The target is a JAB domain-containing protein from Burkholderiales.

Target sequence: MIEPHTFELPGATWRIVFSIDVLRALDSHRQLGKRDREAVGQLFSPDLTRDEIVIDGATVLPPVNATCYGVVFSPEAARRERERYFAQGRHCVGIWHSHPEHAPSPSGIDLHLAADHARAARANLTGLVFVIVGKASFPDGLFVGVHDGEQLHRARLI

Starting minibinder: MRTWDEDAEDANFFFTALFFLYRLYYPRGRRISERRRRNIERQARKYAKRAPPFAEDIYAAYNALMDGDFDRFLRLSRRFFRLFR

The predicted pose of the binder on its target:
Amino acid sequence: MIEPHTFELPGATWRIVFSIDVLRALDSHRQLGKRDREAVGQLFSPDLTRDEIVIDGATVLPPVNATCYGVVFSPEAARRERERYFAQGRHCVGIWHSHPEHAPSPSGIDLHLAADHARAARANLTGLVFVIVGKASFPDGLFVGVHDGEQLHRARLI
Amino acid sequence: MRTWDEDAEDANFFFTALFFLYRLYYPRGRRISERRRRNIERQARKYAKRAPPFAEDIYAAYNALMDGDFDRFLRLSRRFFRLFR
């Protein structure tokens, strides 16, 4: 049932591959129950030099404060986590968060994701992978994109 | 006092963002806006200050990318990433 998922941006020469372990971890955070809370975390890859960027790590960050429209996490906690994973040879490539929608759509999510991404990337870094975990089973419940600091570019399953 | 590993992770985070920016725009024939360019320059200075041992690498990669020297940019970025596995 679960196999690695490979995503590609239109016109790109590189791909994003989610390992089975990462897909299982993200799947476990789908907000299927009424009491399930929004979750947020970071994504990690062991090697950024290849045309396939394998994401083999997904973490959960403790939420801090709600801001007005998005997922909130401590920048310090995120940095400490990145340092721990970097010591193990892994590079932070982006963030993920869960959403209570059945399947994220690009039009309904673009504005919300842009605001959330801008807040999460407070350091104004660009080009990070952005993932939303919706209620639907994967792949339909998985949104994958890359935010350049101005626009969110959706990747397509291949 | 920050350790070498902490400085390396900060530099790696900046390089990662810059490498994704390259992949997103330049092979697709797109340009970033001047406002975005100035913002990225500010981030390069910020990260060079936070990670002094890597400041030359950070500036070299930023300048190569912004000058359109993509062969140099790719060499610098790949060499940097290989330092850490």

All structures and outcomes here come from computational prediction, and none has been measured.

## Mutant 1: R2L and L24F

The predicted outcome of R2L with L24F is a loss of binding. Leu2 removes a positive charge near the target's Arg79 but makes no lasting contact. In the binder's first helix, the bulkier Phe24 keeps the target's Asp148 and His153 but trades Val146 for Leu9. The binder's Phe13 and Thr16 also lose contacts, so the ring may disturb the helix's fit, though either substitution could be responsible.

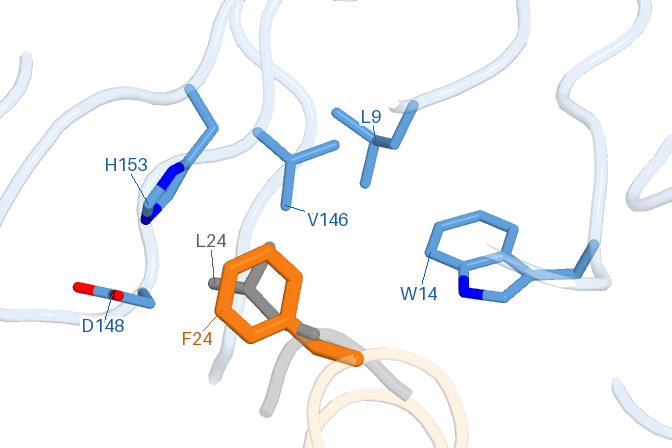
L24F near the target's Leu9, Val146, Asp148 and His153, with the old side chain gray, the new one orange and target residues blue. The close-ups each come from a single predicted structure, whose polar contacts are dashed; some don't hold up in repeat predictions, and the text doesn't count them.

## Mutant 2: E9R

E9R is predicted to weaken the complex. The binder's Glu9, in the first helix, lies against the target's Arg82, Glu83 and Phe86 and forms a salt bridge with Arg82. Arginine keeps the other two contacts but loses Arg82. That pairing apparently matters more than relief from the like charge of Glu83.

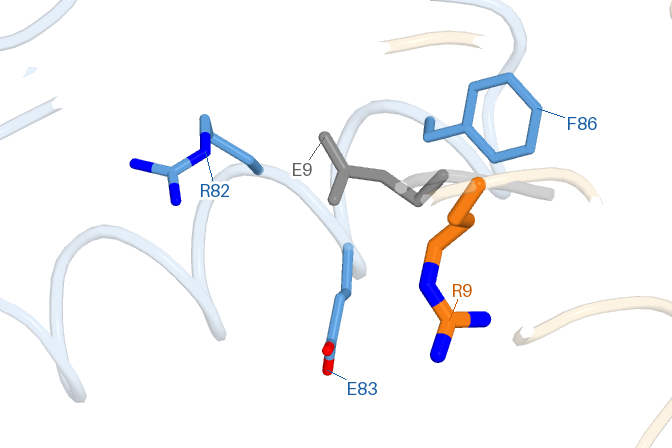
E9R beside the target's Arg82, Glu83 and Phe86.

## Mutant 3: A17D

If A17D is built into the binder, the target is expected to find it an essentially unchanged partner. Ala17, midway along the first helix, rests on the target's Leu125. Aspartate keeps that contact and adds hydrogen bonds to the neighboring Thr126, including its backbone. The cost of pulling a charge out of water may cancel their benefit.

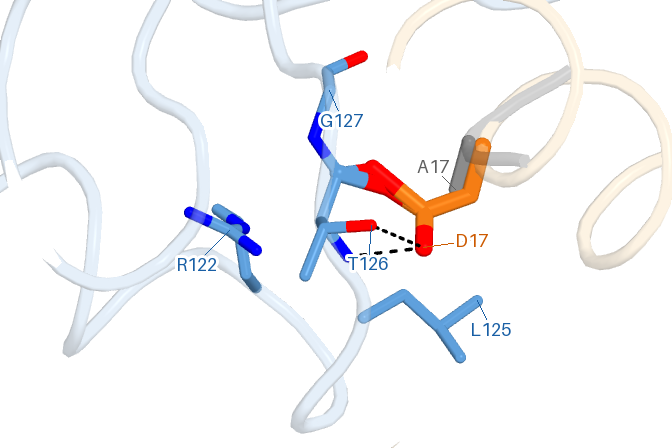
A17D beside the target's Arg122, Leu125, Thr126 and Gly127.

## Mutant 4: E6V and F14S

With E6V and F14S, the binder's modelled hold is looser. Val6 removes a negative charge near the target's Glu83 but only grazes the surface, while Ser14 gives up phenylalanine's faint contact with the target's Leu125. The binder shifts, and its Ala17 and Arg28 lose contacts. Neither first-helix substitution can be blamed alone.

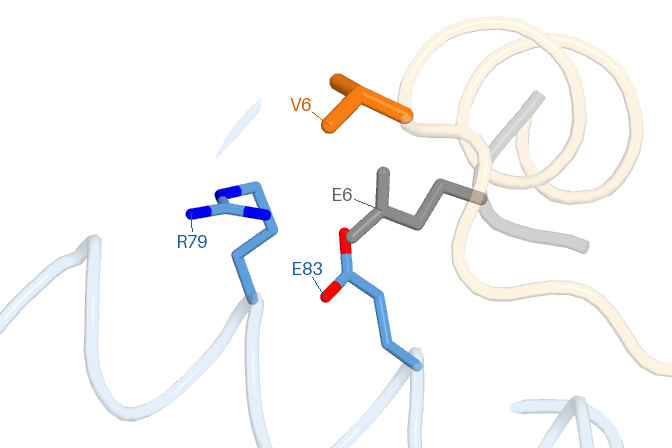
E6V near the target's Arg79 and Glu83.

## Mutant 5: F20K and Y47F

F20K with Y47F is a large predicted setback, leaving no reliable binding arrangement. In the working design, Phe20 sits in a nonpolar patch formed by the target's Trp14, Val93, Gly127 and Val129, and the second helix's Tyr47 touches the target's Leu125. Putting a charged lysine into that patch seems likelier to do harm than removing a hydroxyl, but the two are not tested separately.

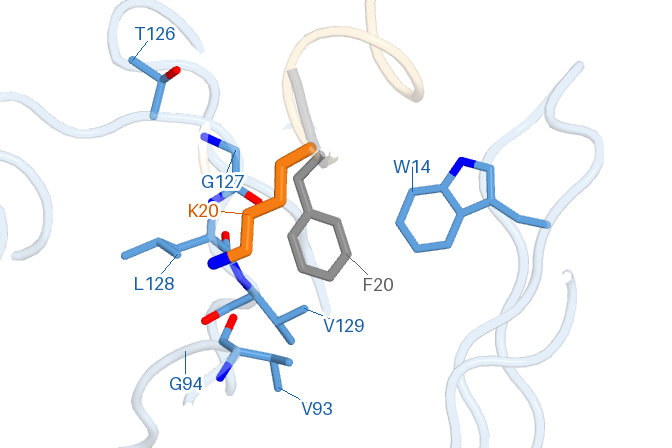
F20K laid onto the earlier design's pose, among the target's Trp14, Val93, Gly127 and Val129.

## Mutant 6: N39K and F84V

The computed result of N39K with F84V is a gain in binding. In the second helix, Asn39 brushes the target's Asn124, whereas lysine brushes Gly149. Near the binder's C-terminus, the smaller Val84 meets the target's Phe86 as phenylalanine does. These contacts do not explain the gain. Both substitutions enter the working design.

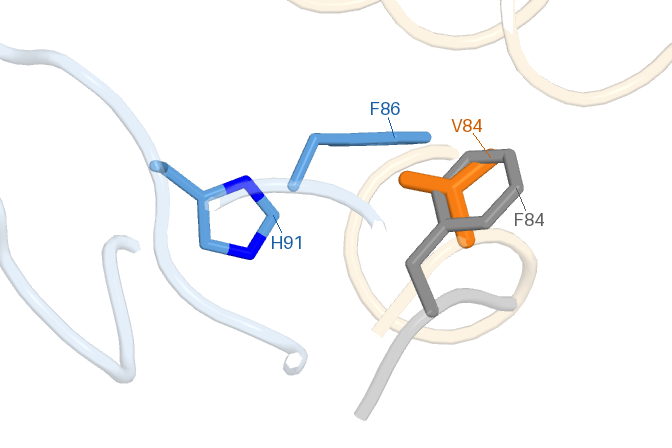
F84V beside the target's Phe86 and His91.

## Mutant 7: E9R and R78H

Combining E9R and R78H weakens the predicted complex greatly, and the binder cannot be placed with confidence. Glu9's salt bridge to the target's Arg82 is again sacrificed, while Arg78, in the fourth helix, has only a marginal contact with the target's Thr49 to lose. E9R is unfavorable alone, but the contacts do not explain the larger drop here.

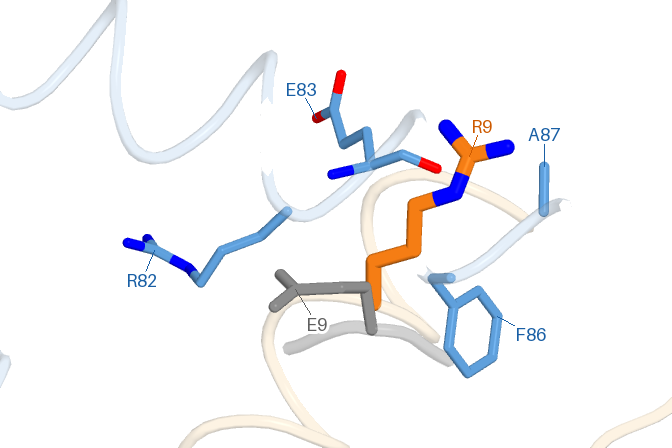
E9R near the target's Arg82, Glu83, Phe86 and Ala87.

## Mutant 8: Q43L

Given Q43L, the binder is predicted to be about as tight a partner as before. Gln43, in the second helix, touches the target's Asn124 and hydrogen-bonds to its backbone. Leucine cannot make that bond and settles against the target's Leu125, plausibly an even exchange of polar for nonpolar contact. Glutamine stays.

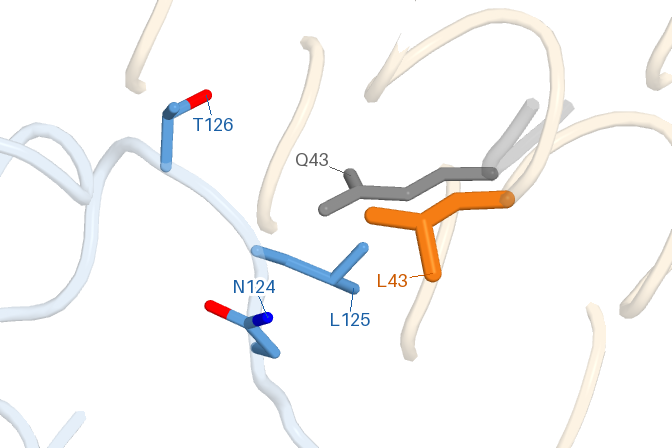
Q43L beside the target's Asn124, Leu125 and Thr126.

## Mutant 9: K46E

The effect of K46E on the modelled hold is to tighten it. Lys46, in the second helix, has no stable contact, and glutamate only skims the target's Asn124. The benefit may be indirect: along the same helix, Arg36 gains a hydrogen bond to the target's Gln151, and Lys39 gains one to the backbone of its Gly149. K46E joins the working design.

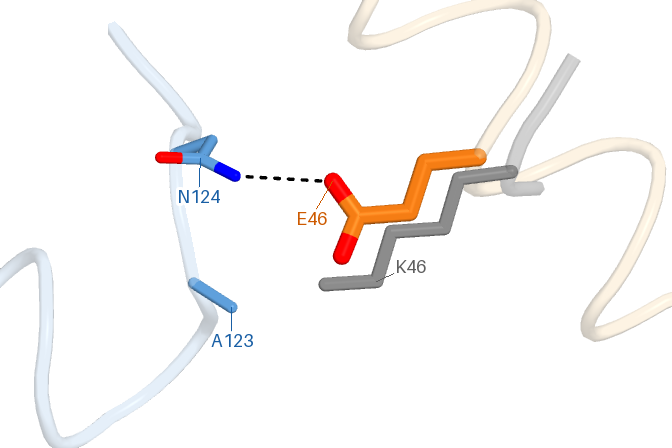
K46E near the target's Ala123 and Asn124.

## Mutant 10: F19I and F20L

F19I with F20L amounts to a predicted setback. Ile19 keeps the target's Leu48 but loses Thr49. Leu20 keeps the target's Val93 and Val129 and touches Gly127 and Leu128, but no longer reaches Trp14 or Val146. The smaller side chains probably cover this surface less well than the rings, although their shares of the loss are unknown.

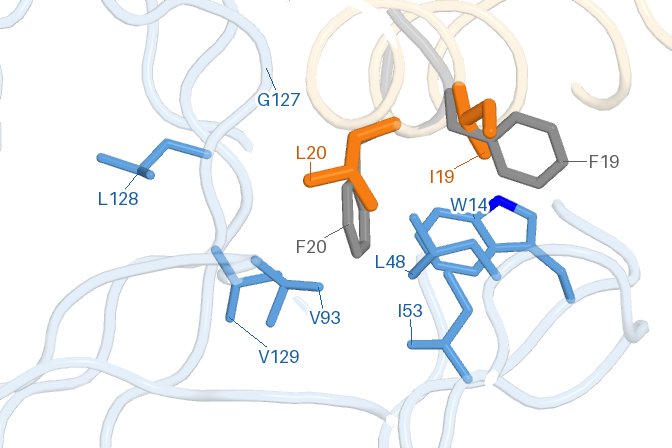
F19I and F20L among the target's Trp14, Leu48, Val93, Leu128 and Val129.

## Mutant 11: F20W

F20W alone leads to a loss of predicted binding. The larger ring extends to the target's Ile16, Ile53 and Gly127 but leaves Val93. Elsewhere, new polar contacts appear while the binder's Phe13 loses the target's Leu128, and both hydrogen bonds gained with K46E disappear. Tryptophan may be too large to fit without disturbing its surroundings.

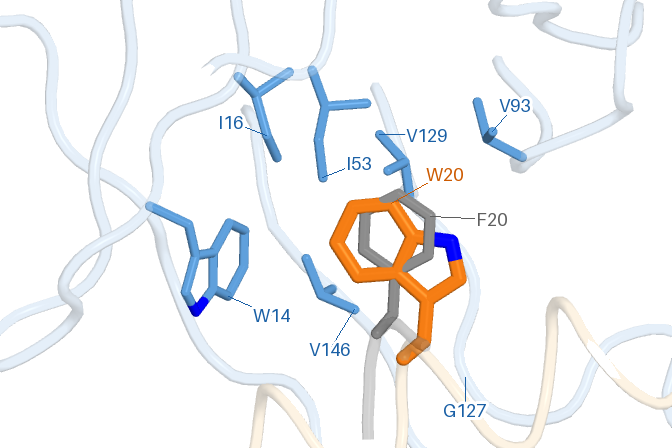
F20W among the target's Trp14, Ile16, Ile53, Val93, Val129 and Val146.

## Mutant 12: N12D

N12D is predicted to strengthen the complex. Asn12, in the first helix, lies against the target's Phe86 and hydrogen-bonds to its His91. Aspartate, nearly the same shape, keeps both interactions and sits more snugly against His91. Its charge may make it a better hydrogen-bond acceptor for the histidine. N12D is carried forward.

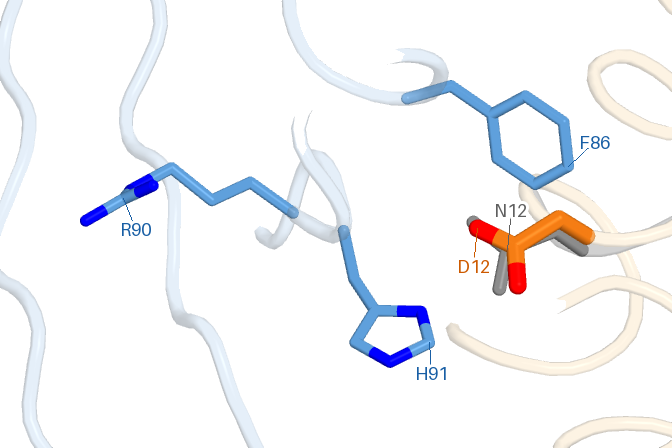
N12D beside the target's Phe86, Arg90 and His91.

## Mutant 13: E6Q

With E6Q in place, the target is expected to hold the binder much as before. Glutamine removes Glu6's negative charge and rests against the target's Glu83. The apparent repulsion probably costs little, perhaps because water screens it. The working design keeps Glu6.

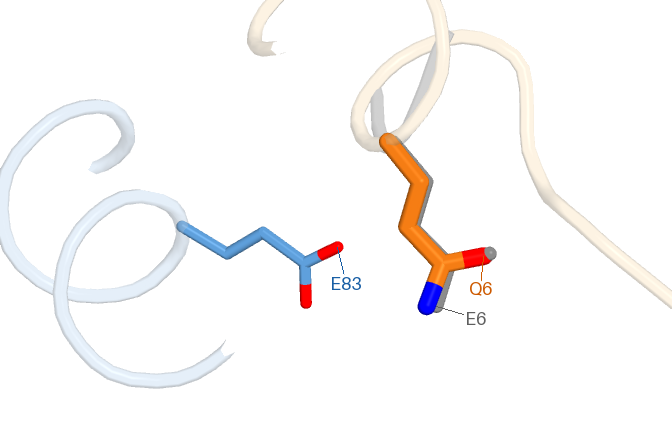
E6Q beside the target's Glu83.

## Mutant 14: E9K and R28V

Substituting E9K and R28V loosens the computed hold. Lys9 still touches the target's Arg82, Glu83 and Phe86, but the salt bridge to Arg82 is gone. At the end of the first helix, Val28 meets the target's Gly11 but cannot replace arginine's hydrogen bond to the Pro10 backbone. Either loss could contribute, and the first echoes E9R.

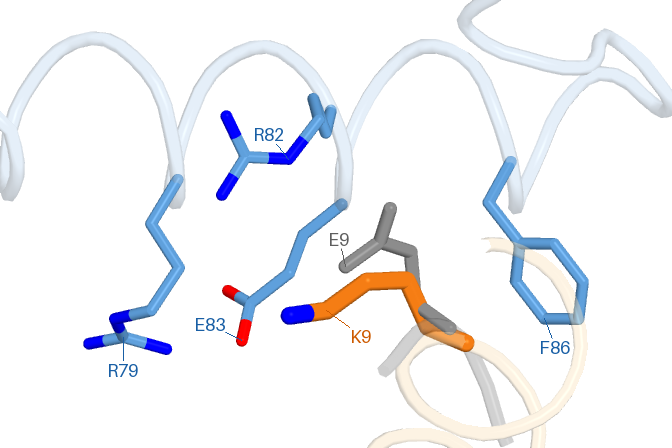
E9K near the target's Arg79, Arg82, Glu83 and Phe86.

## Mutant 15: A17Q and R36L

A17Q with R36L is a predicted improvement. Ala17 by now only skims the target's Leu125 to Gly127 stretch, while the longer glutamine reaches Leu128. Leu36 keeps contact with the target's Asp148 but gives up arginine's salt bridges to Asp148 and Glu150 and its hydrogen bond to Gln151. The binder's Ser33 gains a hydrogen bond to Glu150. The new contacts may outweigh those lost, but neither substitution can take the credit alone. Both are kept.

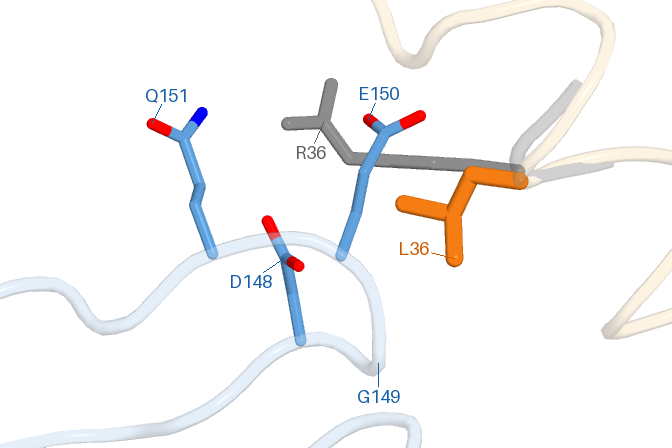
R36L beside the target's Asp148, Gly149, Glu150 and Gln151.

## The resulting design

The best design overall carries N12D, A17Q, R36L, N39K, K46E and F84V. Its interface is confidently modelled, and it is predicted to bind far better than the starting design.

Final sequence: MRTWDEDAEDADFFFTQLFFLYRLYYPRGRRISERLRRKIERQAREYAKRAPPFAEDIYAAYNALMDGDFDRFLRLSRRFFRLVR

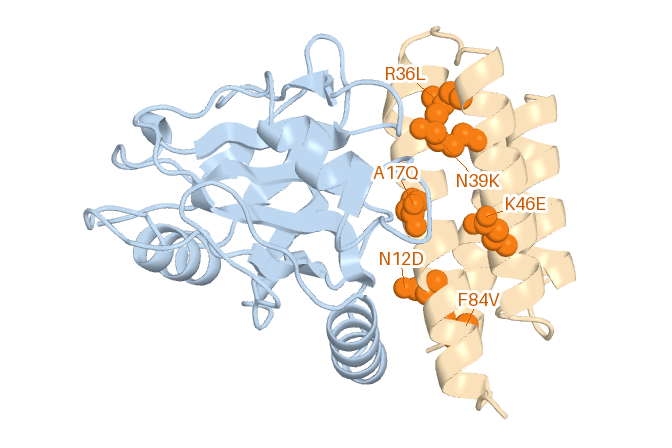
The final complex, with the target pale blue, the binder pale orange and the side chains that differ from the start as orange spheres.

## What this target wants

The predictions favor a binder whose first helix carries the interface. At its center they favor Phe20, against the target's Trp14, Val93 and Val129, flanked by nonpolar contacts from Phe13, Phe19 and Leu24. Toward one end, they favor acidic side chains: Glu9 for the target's Arg82 and Asp12 for its His91. Toward the other, the binder's Arg23, Tyr25 and Arg28 make polar contacts with the target's Asp51, Asp148 and Pro10 backbone, respectively, though none is tested alone.

At the margins, glutamate is favored over lysine at binder position 46, and position 43 accepts glutamine or leucine. Gln17 with Leu36, and Lys39 with Val84, are supported only as pairs.

The predictions argue against a positive charge at binder position 9 and against replacing Phe20: tryptophan fares worse there, as do the double mutants carrying leucine or lysine. Extra hydrogen bonds, as with A17D, or the removal of a like charge, as with E6Q, need not improve predicted binding.